# Tuning a nanobody against a BolA family protein

The surface this nanobody covers is built around a β-strand, with a helix and a short loop on one side and further strands on the other. It belongs to a BolA family transcriptional regulator from Alphaproteobacteria. All structures here are computed, and every effect on binding is judged from those models rather than measured.

Target sequence: MNRDSRKERIEKTLQSFFSPKLLIVRDDSKKHEGHNQIGEHEKETHFYIQMRLNDHKTTNKVNLHRKVYSLLNSEFSSGLHALELDIKSI

Starting nanobody: EVQLQASGGGLVQAGGSLRLSCAASGRITGRFVFAWFRQAPGKEREFVTAILWSDGVTSYTDSVKGRFTISRDNAKNTVYLEMNSLKPEDTAVYYCATYESRGPTPIVSESTMKYWGQGTQVTVSS

Computed backbone of the complex, before any changes:
Amino acid sequence: MNRDSRKERIEKTLQSFFSPKLLIVRDDSKKHEGHNQIGEHEKETHFYIQMRLNDHKTTNKVNLHRKVYSLLNSEFSSGLHALELDIKSI
Amino acid sequence: EVQLQASGGGLVQAGGSLRLSCAASGRITGRFVFAWFRQAPGKEREFVTAILWSDGVTSYTDSVKGRFTISRDNAKNTVYLEMNSLKPEDTAVYYCATYESRGPTPIVSESTMKYWGQGTQVTVSS
């Protein structure tokens, strides 16, 4: 049984909840290889996410960050280590 | 089918400017996303900037913000990258790429791009 990669699962989850105008989900695990928490066989542990929201009012950035972490809780439980977030309304 | 022709690269001193062009042949609808990627020697290809064809919404990687500007010219089916205040670390082969978004949200990544231009070399000397 084939399963989506963590990148694909994050993309689908964020698209479903936020319907963003533009979404970037980048696997940055290689940039952190050999420096800290990544073992030789761990994959998809670090992600960079850029999201541009088409919202009519300014959304509180702290609440947006907390919502992203909540939405991805199962990923953190299964091997996601860190996120770098760049979320803005346009 | 879309074909992309990237041009405008060259050798320039640090602090200088270059303008890259990406001419597209074929039908370009409003659902297309255009992007520039770059690959420095010995490194993986990385995202630089993107533009949505429909409304001109842009995104930039942090290292080029304020120095690079992506734009489009609908009449010429061409995307441009104006590069100012160039640094030696900007040295790379620059690739333009595009795809037609079919979902509710355009996703910008190397893996979503369907059509790639040949690279154009940008070399920034110190």

Numbering is sequential along each chain, not by an antibody scheme.

The central target strand includes K21, L22, L23 and I24. The binder's CDR3 pairs with its backbone at L23 and reaches the target's P20 in the loop and E11 and Q15 on the helix. CDR2 meets the target's K21, L22, Q50 and I90. From the framework, F47 rests on target I24, and E44 forms a salt bridge with target K30.

Each round applies several swaps to the template, the best design so far, which is initially the starting nanobody.

## The loop and the central strand

Round 1 introduces S59Y, T105I, P106S and S109G, and the binder is predicted to bind less readily. No reliable complex emerges, so the template's contacts are the only guide. Binder T105 hydrogen-bonds to the backbone of target P20, which an isoleucine side chain cannot do. In CDR2, tyrosine adds bulk where S59 hydrogen-bonds to target Q50. Either could contribute.

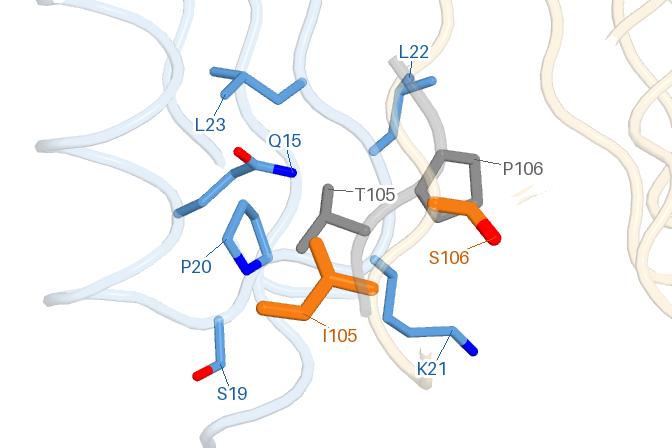
T105I and P106S beside target Q15 and S19 to L23, with old side chains gray, new ones orange and target residues blue. Throughout, dashed lines are the polar contacts of just the one model drawn; the text goes by what most predictions agree on, which may be fewer bonds.

Round 2 looks at D55N, P104R and T105S, and the predicted call is reduced binding. The variant's placement is uncertain. Asparagine lacks the charge behind binder D55's salt bridge to target K21. Serine keeps T105's hydroxyl but drops its methyl, which may loosen the fit against target Q15, P20 and L22.

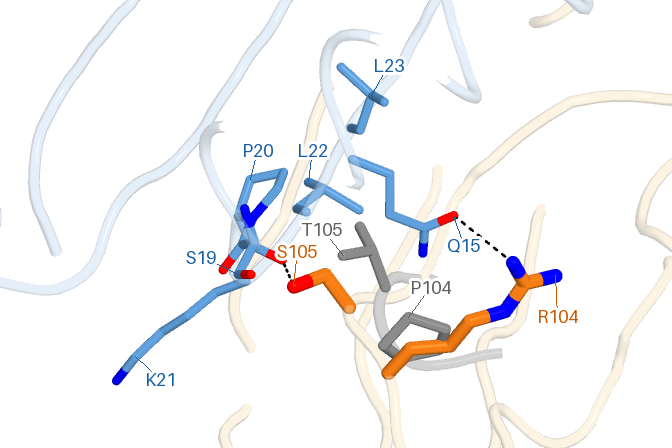
T105S and P104R near target Q15, P20 and L22.

After L52Q, D55N and S59E in round 3, the binder is expected to lose affinity relative to the template. All three lie in CDR2, and the model cannot dock the result with confidence. Besides removing D55's charge, this set puts a polar amide where binder L52 lies against target L22 and K21.

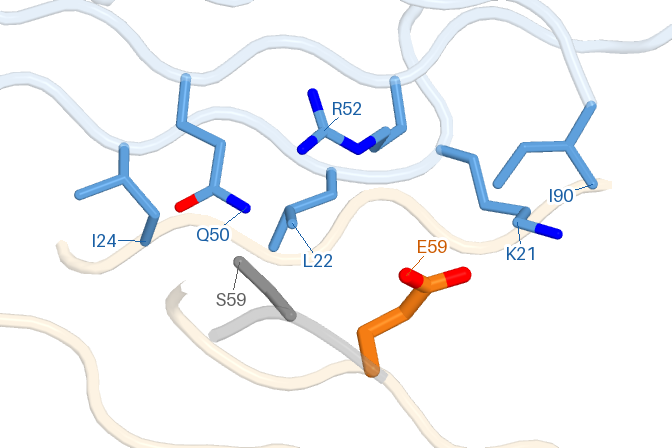
S59E among target L22, I24, Q50 and R52.

If G30N, L52A and T58P are introduced, as in round 4, binding is predicted to weaken. The binding geometry is unresolved. Binder G30, in CDR1, has no consistent partner, and T58 only grazes target R52. Alanine is probably too short to replace L52's packing, and proline may distort the CDR2 backbone.

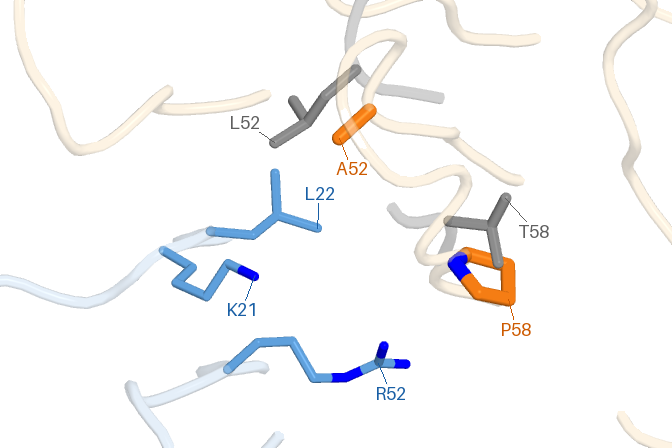
L52A and T58P near target K21, L22 and R52.

In round 5's variant, with V108R, S109V and S111N, the modelled bond with the target is weaker than the template's. No dependable arrangement is found. Binder V108 pairs its backbone with target L23 and sets its side chain on L22 and I24, a greasy patch that seems a poor home for arginine. The two serines merely brush target K7.

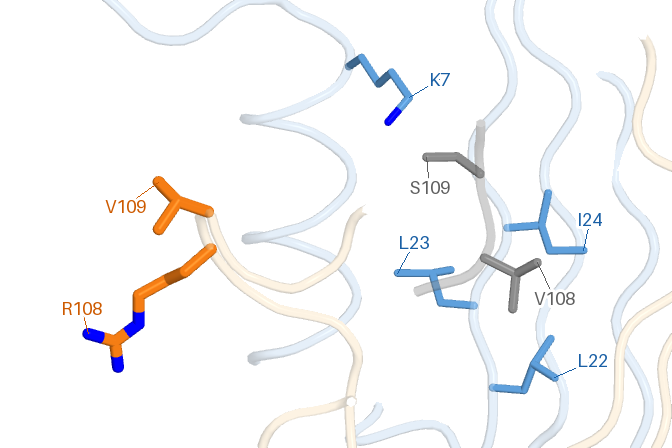
V108R and S109V laid onto the earlier design's pose, near target K7, L22, L23 and I24.

## The helix and the strand beside it

Round 6 combines L52I, S59D, P106L and I107T, which are predicted to hinder binding. With the complex poorly defined, the cause stays open. Threonine offers less hydrocarbon than binder I107, which leans on the target helix at E11 and Q15, while aspartate brings a charge to S59's site beside target L22.

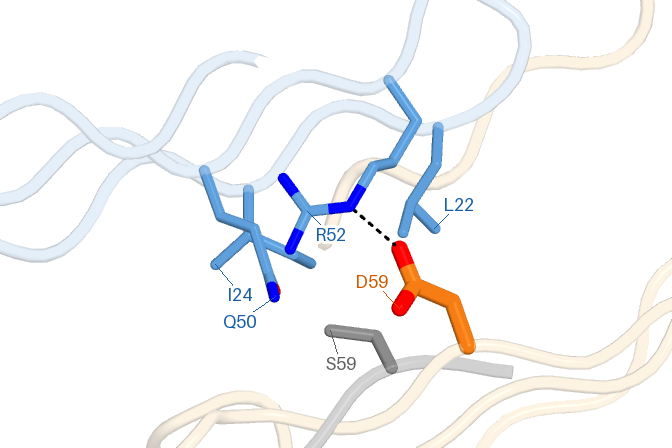
S59D beside target L22, I24, Q50 and R52.

With L52R, S59G, T105I and I107V in round 7, the binder is expected to engage the target less readily. Its position is again doubtful. The swaps put a positive charge near target K21, remove the hydroxyls facing target Q50 and P20, and shorten the side chain on the helix.

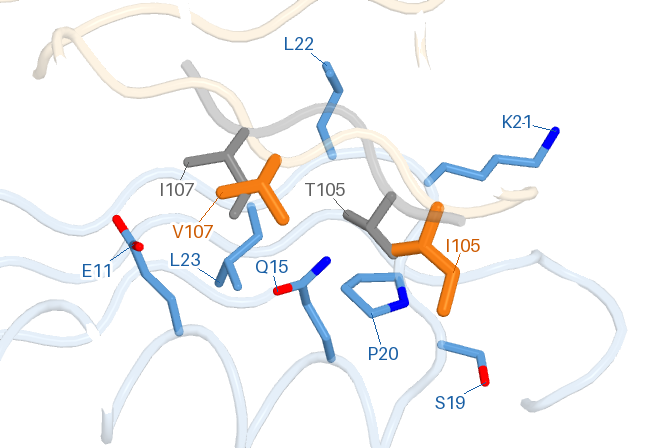
T105I and I107V near target E11, Q15, P20 and L22.

Round 8 tests L52E and I107L, and the prediction is reduced binding, without a trustworthy complex. Glutamate might seem a good partner for target K21, but it replaces a leucine that also covers target L22. At binder position 107, leucine keeps isoleucine's size but moves its branch, which could alter the fit.

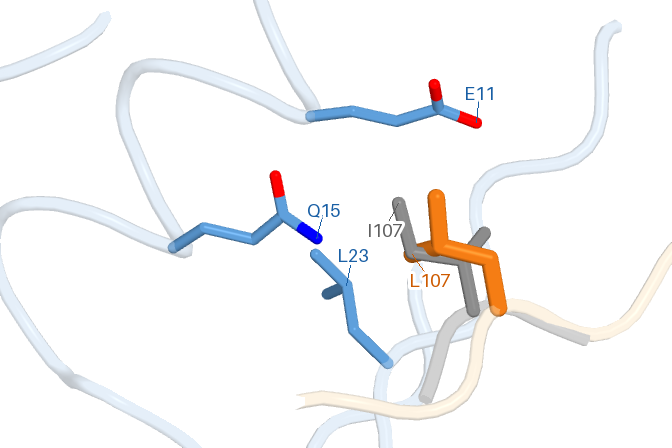
I107L beside target E11, Q15 and L23.

After I107M and V108F in round 9, the binder shows a computed loss in affinity. The model settles on no clear placement. Both side chains stay hydrophobic, so shape is the likelier issue: neighbouring β-branched residues, which favor an extended backbone, give way to a flexible chain and a large ring where CDR3 pairs with target L23.

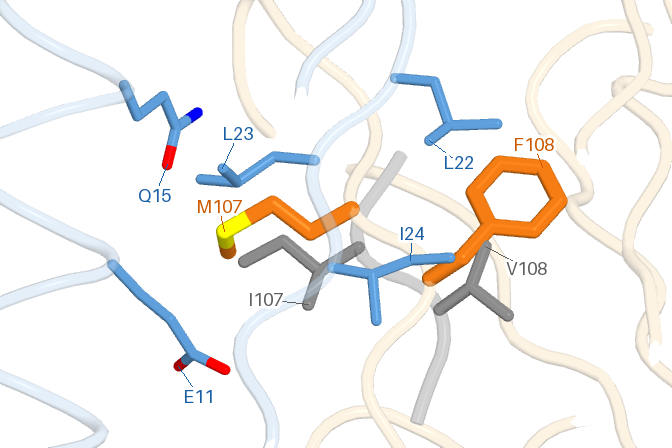
V108F and I107M against target E11, Q15, L22, L23 and I24.

If L52R, D55N, P106V and I107M go in together, as in round 10, modelled binding weakens. The docking is unreliable. CDR2 gains a positive charge and loses a negative one near target K21, possibly turning attraction into repulsion, while CDR3 changes along both the strand and the helix.

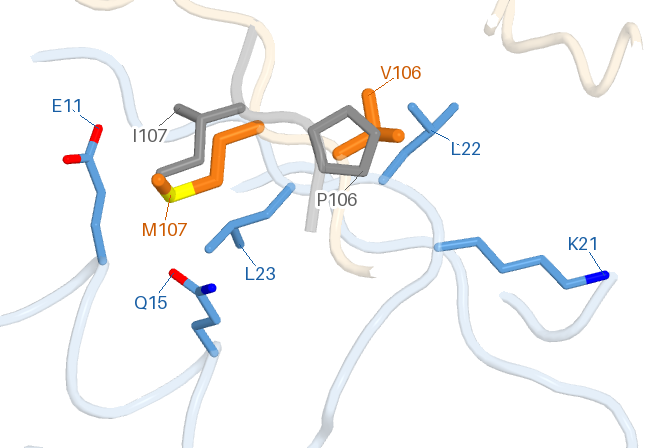
I107M and P106V near target E11, Q15, K21, L22 and L23.

In round 11's variant, with S59Q, P104I, T105Q and S109Y, the predicted bond is weaker than the template's. No convincing complex forms in the model. Glutamine can hydrogen-bond, but may be too long for binder T105's close approach to target P20. Binder P104 and S109 make only glancing contacts, which explain little.

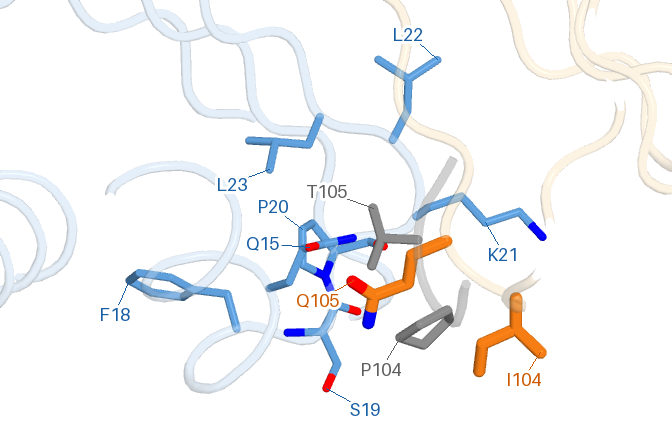
T105Q and P104I laid onto the earlier design's pose, near target Q15 and F18 to L23.

## Around target K21 and R52

Round 12 pairs S59E with P106L, which is predicted to be about neutral for binding, so the template stays. Binder E59 keeps the contacts with target L22 and Q50, reaches I24 and forms a salt bridge with R52, but sits near the like-charged D86. Binder L106 lies on target L22 and extends the backbone pairing from L23 to K21, using an amide hydrogen that proline lacks.

Elsewhere, binder T61 gains a hydrogen bond to target R26, some like-charge pairings involving the framework ease, and binder L52 leaves target L22. Gains and costs apparently cancel. Both swaps appeared earlier in sets that lost ground, so a set's outcome need not describe each member.

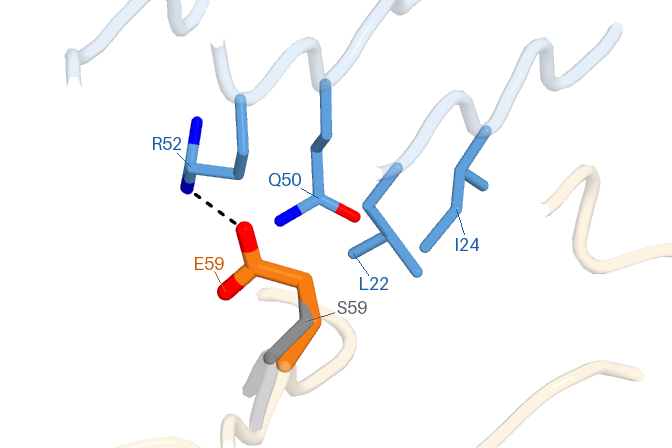
S59E with target L22, I24, Q50 and R52.

With P106F and S109G in round 13, the binder is predicted to bind far more readily, and this becomes the template. Binder F106 pairs its backbone with target K21 as well as L23, and its side chain rests on K21. G109 gives up a faint contact with target K7, and binder L52 and T105 no longer lie against target L22. Leucine made the same backbone bonds without a net gain, so the ring, the glycine's flexibility or both may matter.

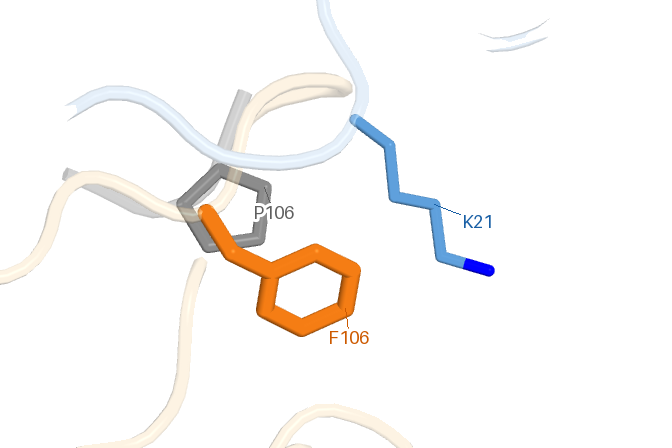
P106F beside target K21.

Round 14 looks at L52D, D55F and V57L on this template, and the predicted call is sharply reduced binding. The variant cannot be placed reliably. It removes the acid that pairs with target K21 and installs one where binder L52 packed against that lysine, apparently no substitute. It also reshapes binder V57, which touches target I90.

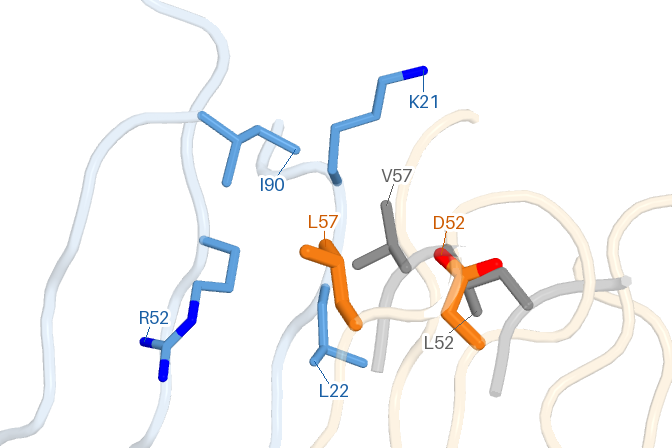
V57L and L52D near target K21, L22, R52 and I90.

After D55Y, T105I, F106L and S111T in round 15, the binder shows a large computed loss in affinity. The complex is too uncertain to read. The swaps remove the charge and the ring facing target K21, along with the hydroxyl facing P20. Leucine at binder position 106 was tolerated in round 12, so it is unlikely to explain everything.

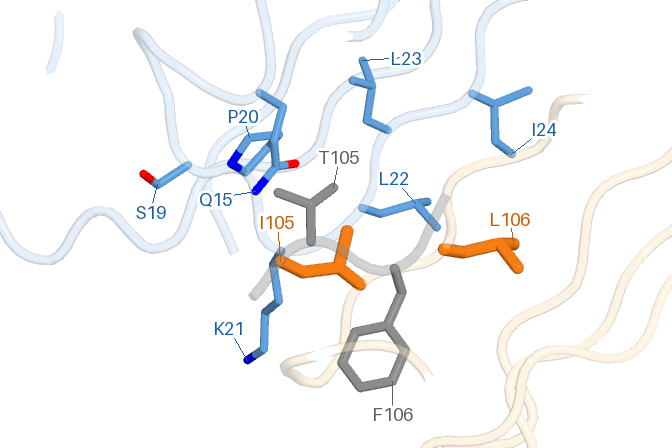
T105I and F106L along target Q15 and S19 to I24.

## Target Q15 and the patch around I90

If V57I, R102P and G103S are introduced, as in round 16, binding is predicted to improve, and all three carry forward. Binder I57 spans target K21 and I90, where the template's valine reaches only I90. Binder S103 adds a hydrogen bond to target Q15. P102, like the arginine before it, has no lasting contact, though it may stiffen CDR3.

Nearby, the backbone of binder T58 hydrogen-bonds to target R52, binder I107 trades target Q15 for L23, and the F106 side chain comes off K21. The gain cannot be assigned to one swap.

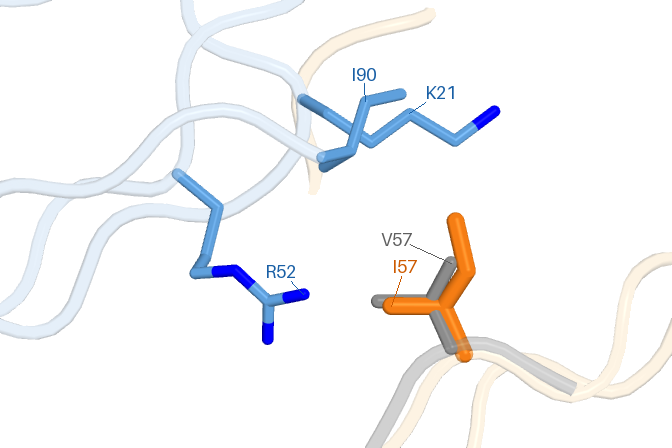
V57I among target K21, R52 and I90.

In round 17's variant, with L52I, I57F, V108I and S111N, the modelled bond is stronger than the template's, and the swaps are kept. Binder F57 adds target L22 and R52 to its contacts with K21 and I90, plausibly because a flat ring covers more of this patch. Binder I52 and I108 preserve their predecessors' contacts, N111 makes no regular contact, and T58 loses its bond to target R52. The ring is the most visible change, but it is not tested alone.

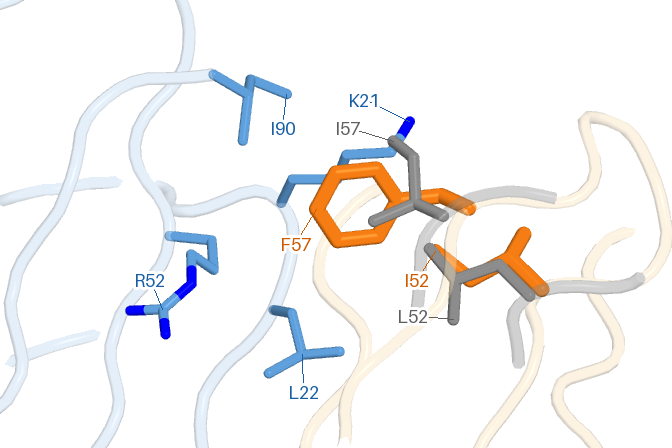
I57F and L52I against target K21, L22, R52 and I90.

## What this target wants from a binder

The best design overall comes from round 17 and is predicted to bind far better than the start, with a confidently modelled interface. It carries L52I, V57F, R102P, G103S, P106F, V108I, S109G and S111N.

Final nanobody: EVQLQASGGGLVQAGGSLRLSCAASGRITGRFVFAWFRQAPGKEREFVTAIIWSDGFTSYTDSVKGRFTISRDNAKNTVYLEMNSLKPEDTAVYYCATYESPSPTFIIGENTMKYWGQGTQVTVSS

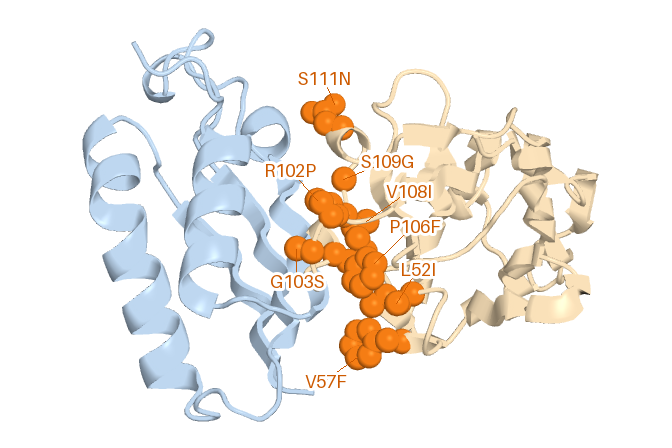
The whole final complex, with the target pale blue, the binder pale orange and side chains that differ from the start as orange spheres.

The predictions favor a CDR3 that pairs backbone to backbone with target K21 and L23. On the binder, that goes with phenylalanine at 106, isoleucine at 107 beside target E11, and valine or isoleucine at 108 over target L22 and I24. Small hydroxyl side chains suit the neighbouring loop and helix, with binder T105 bonding to target P20 and S103 to Q15.

In CDR2, they favor leucine or isoleucine at 52 and aspartate at 55, both facing target K21, and phenylalanine at 57 across target K21, L22, R52 and I90. Binder S59 supplies a hydrogen bond to target Q50, though glutamate can also fit. The framework's F47 and E44 keep their contacts with target I24 and K30.

The predictions argue against replacing binder D55, T105 or I107, putting polar or tiny residues at 52, and placing arginine or a ring at 108. Every set containing such a swap fares worse, but each also contains other changes, so these cautions remain inferences.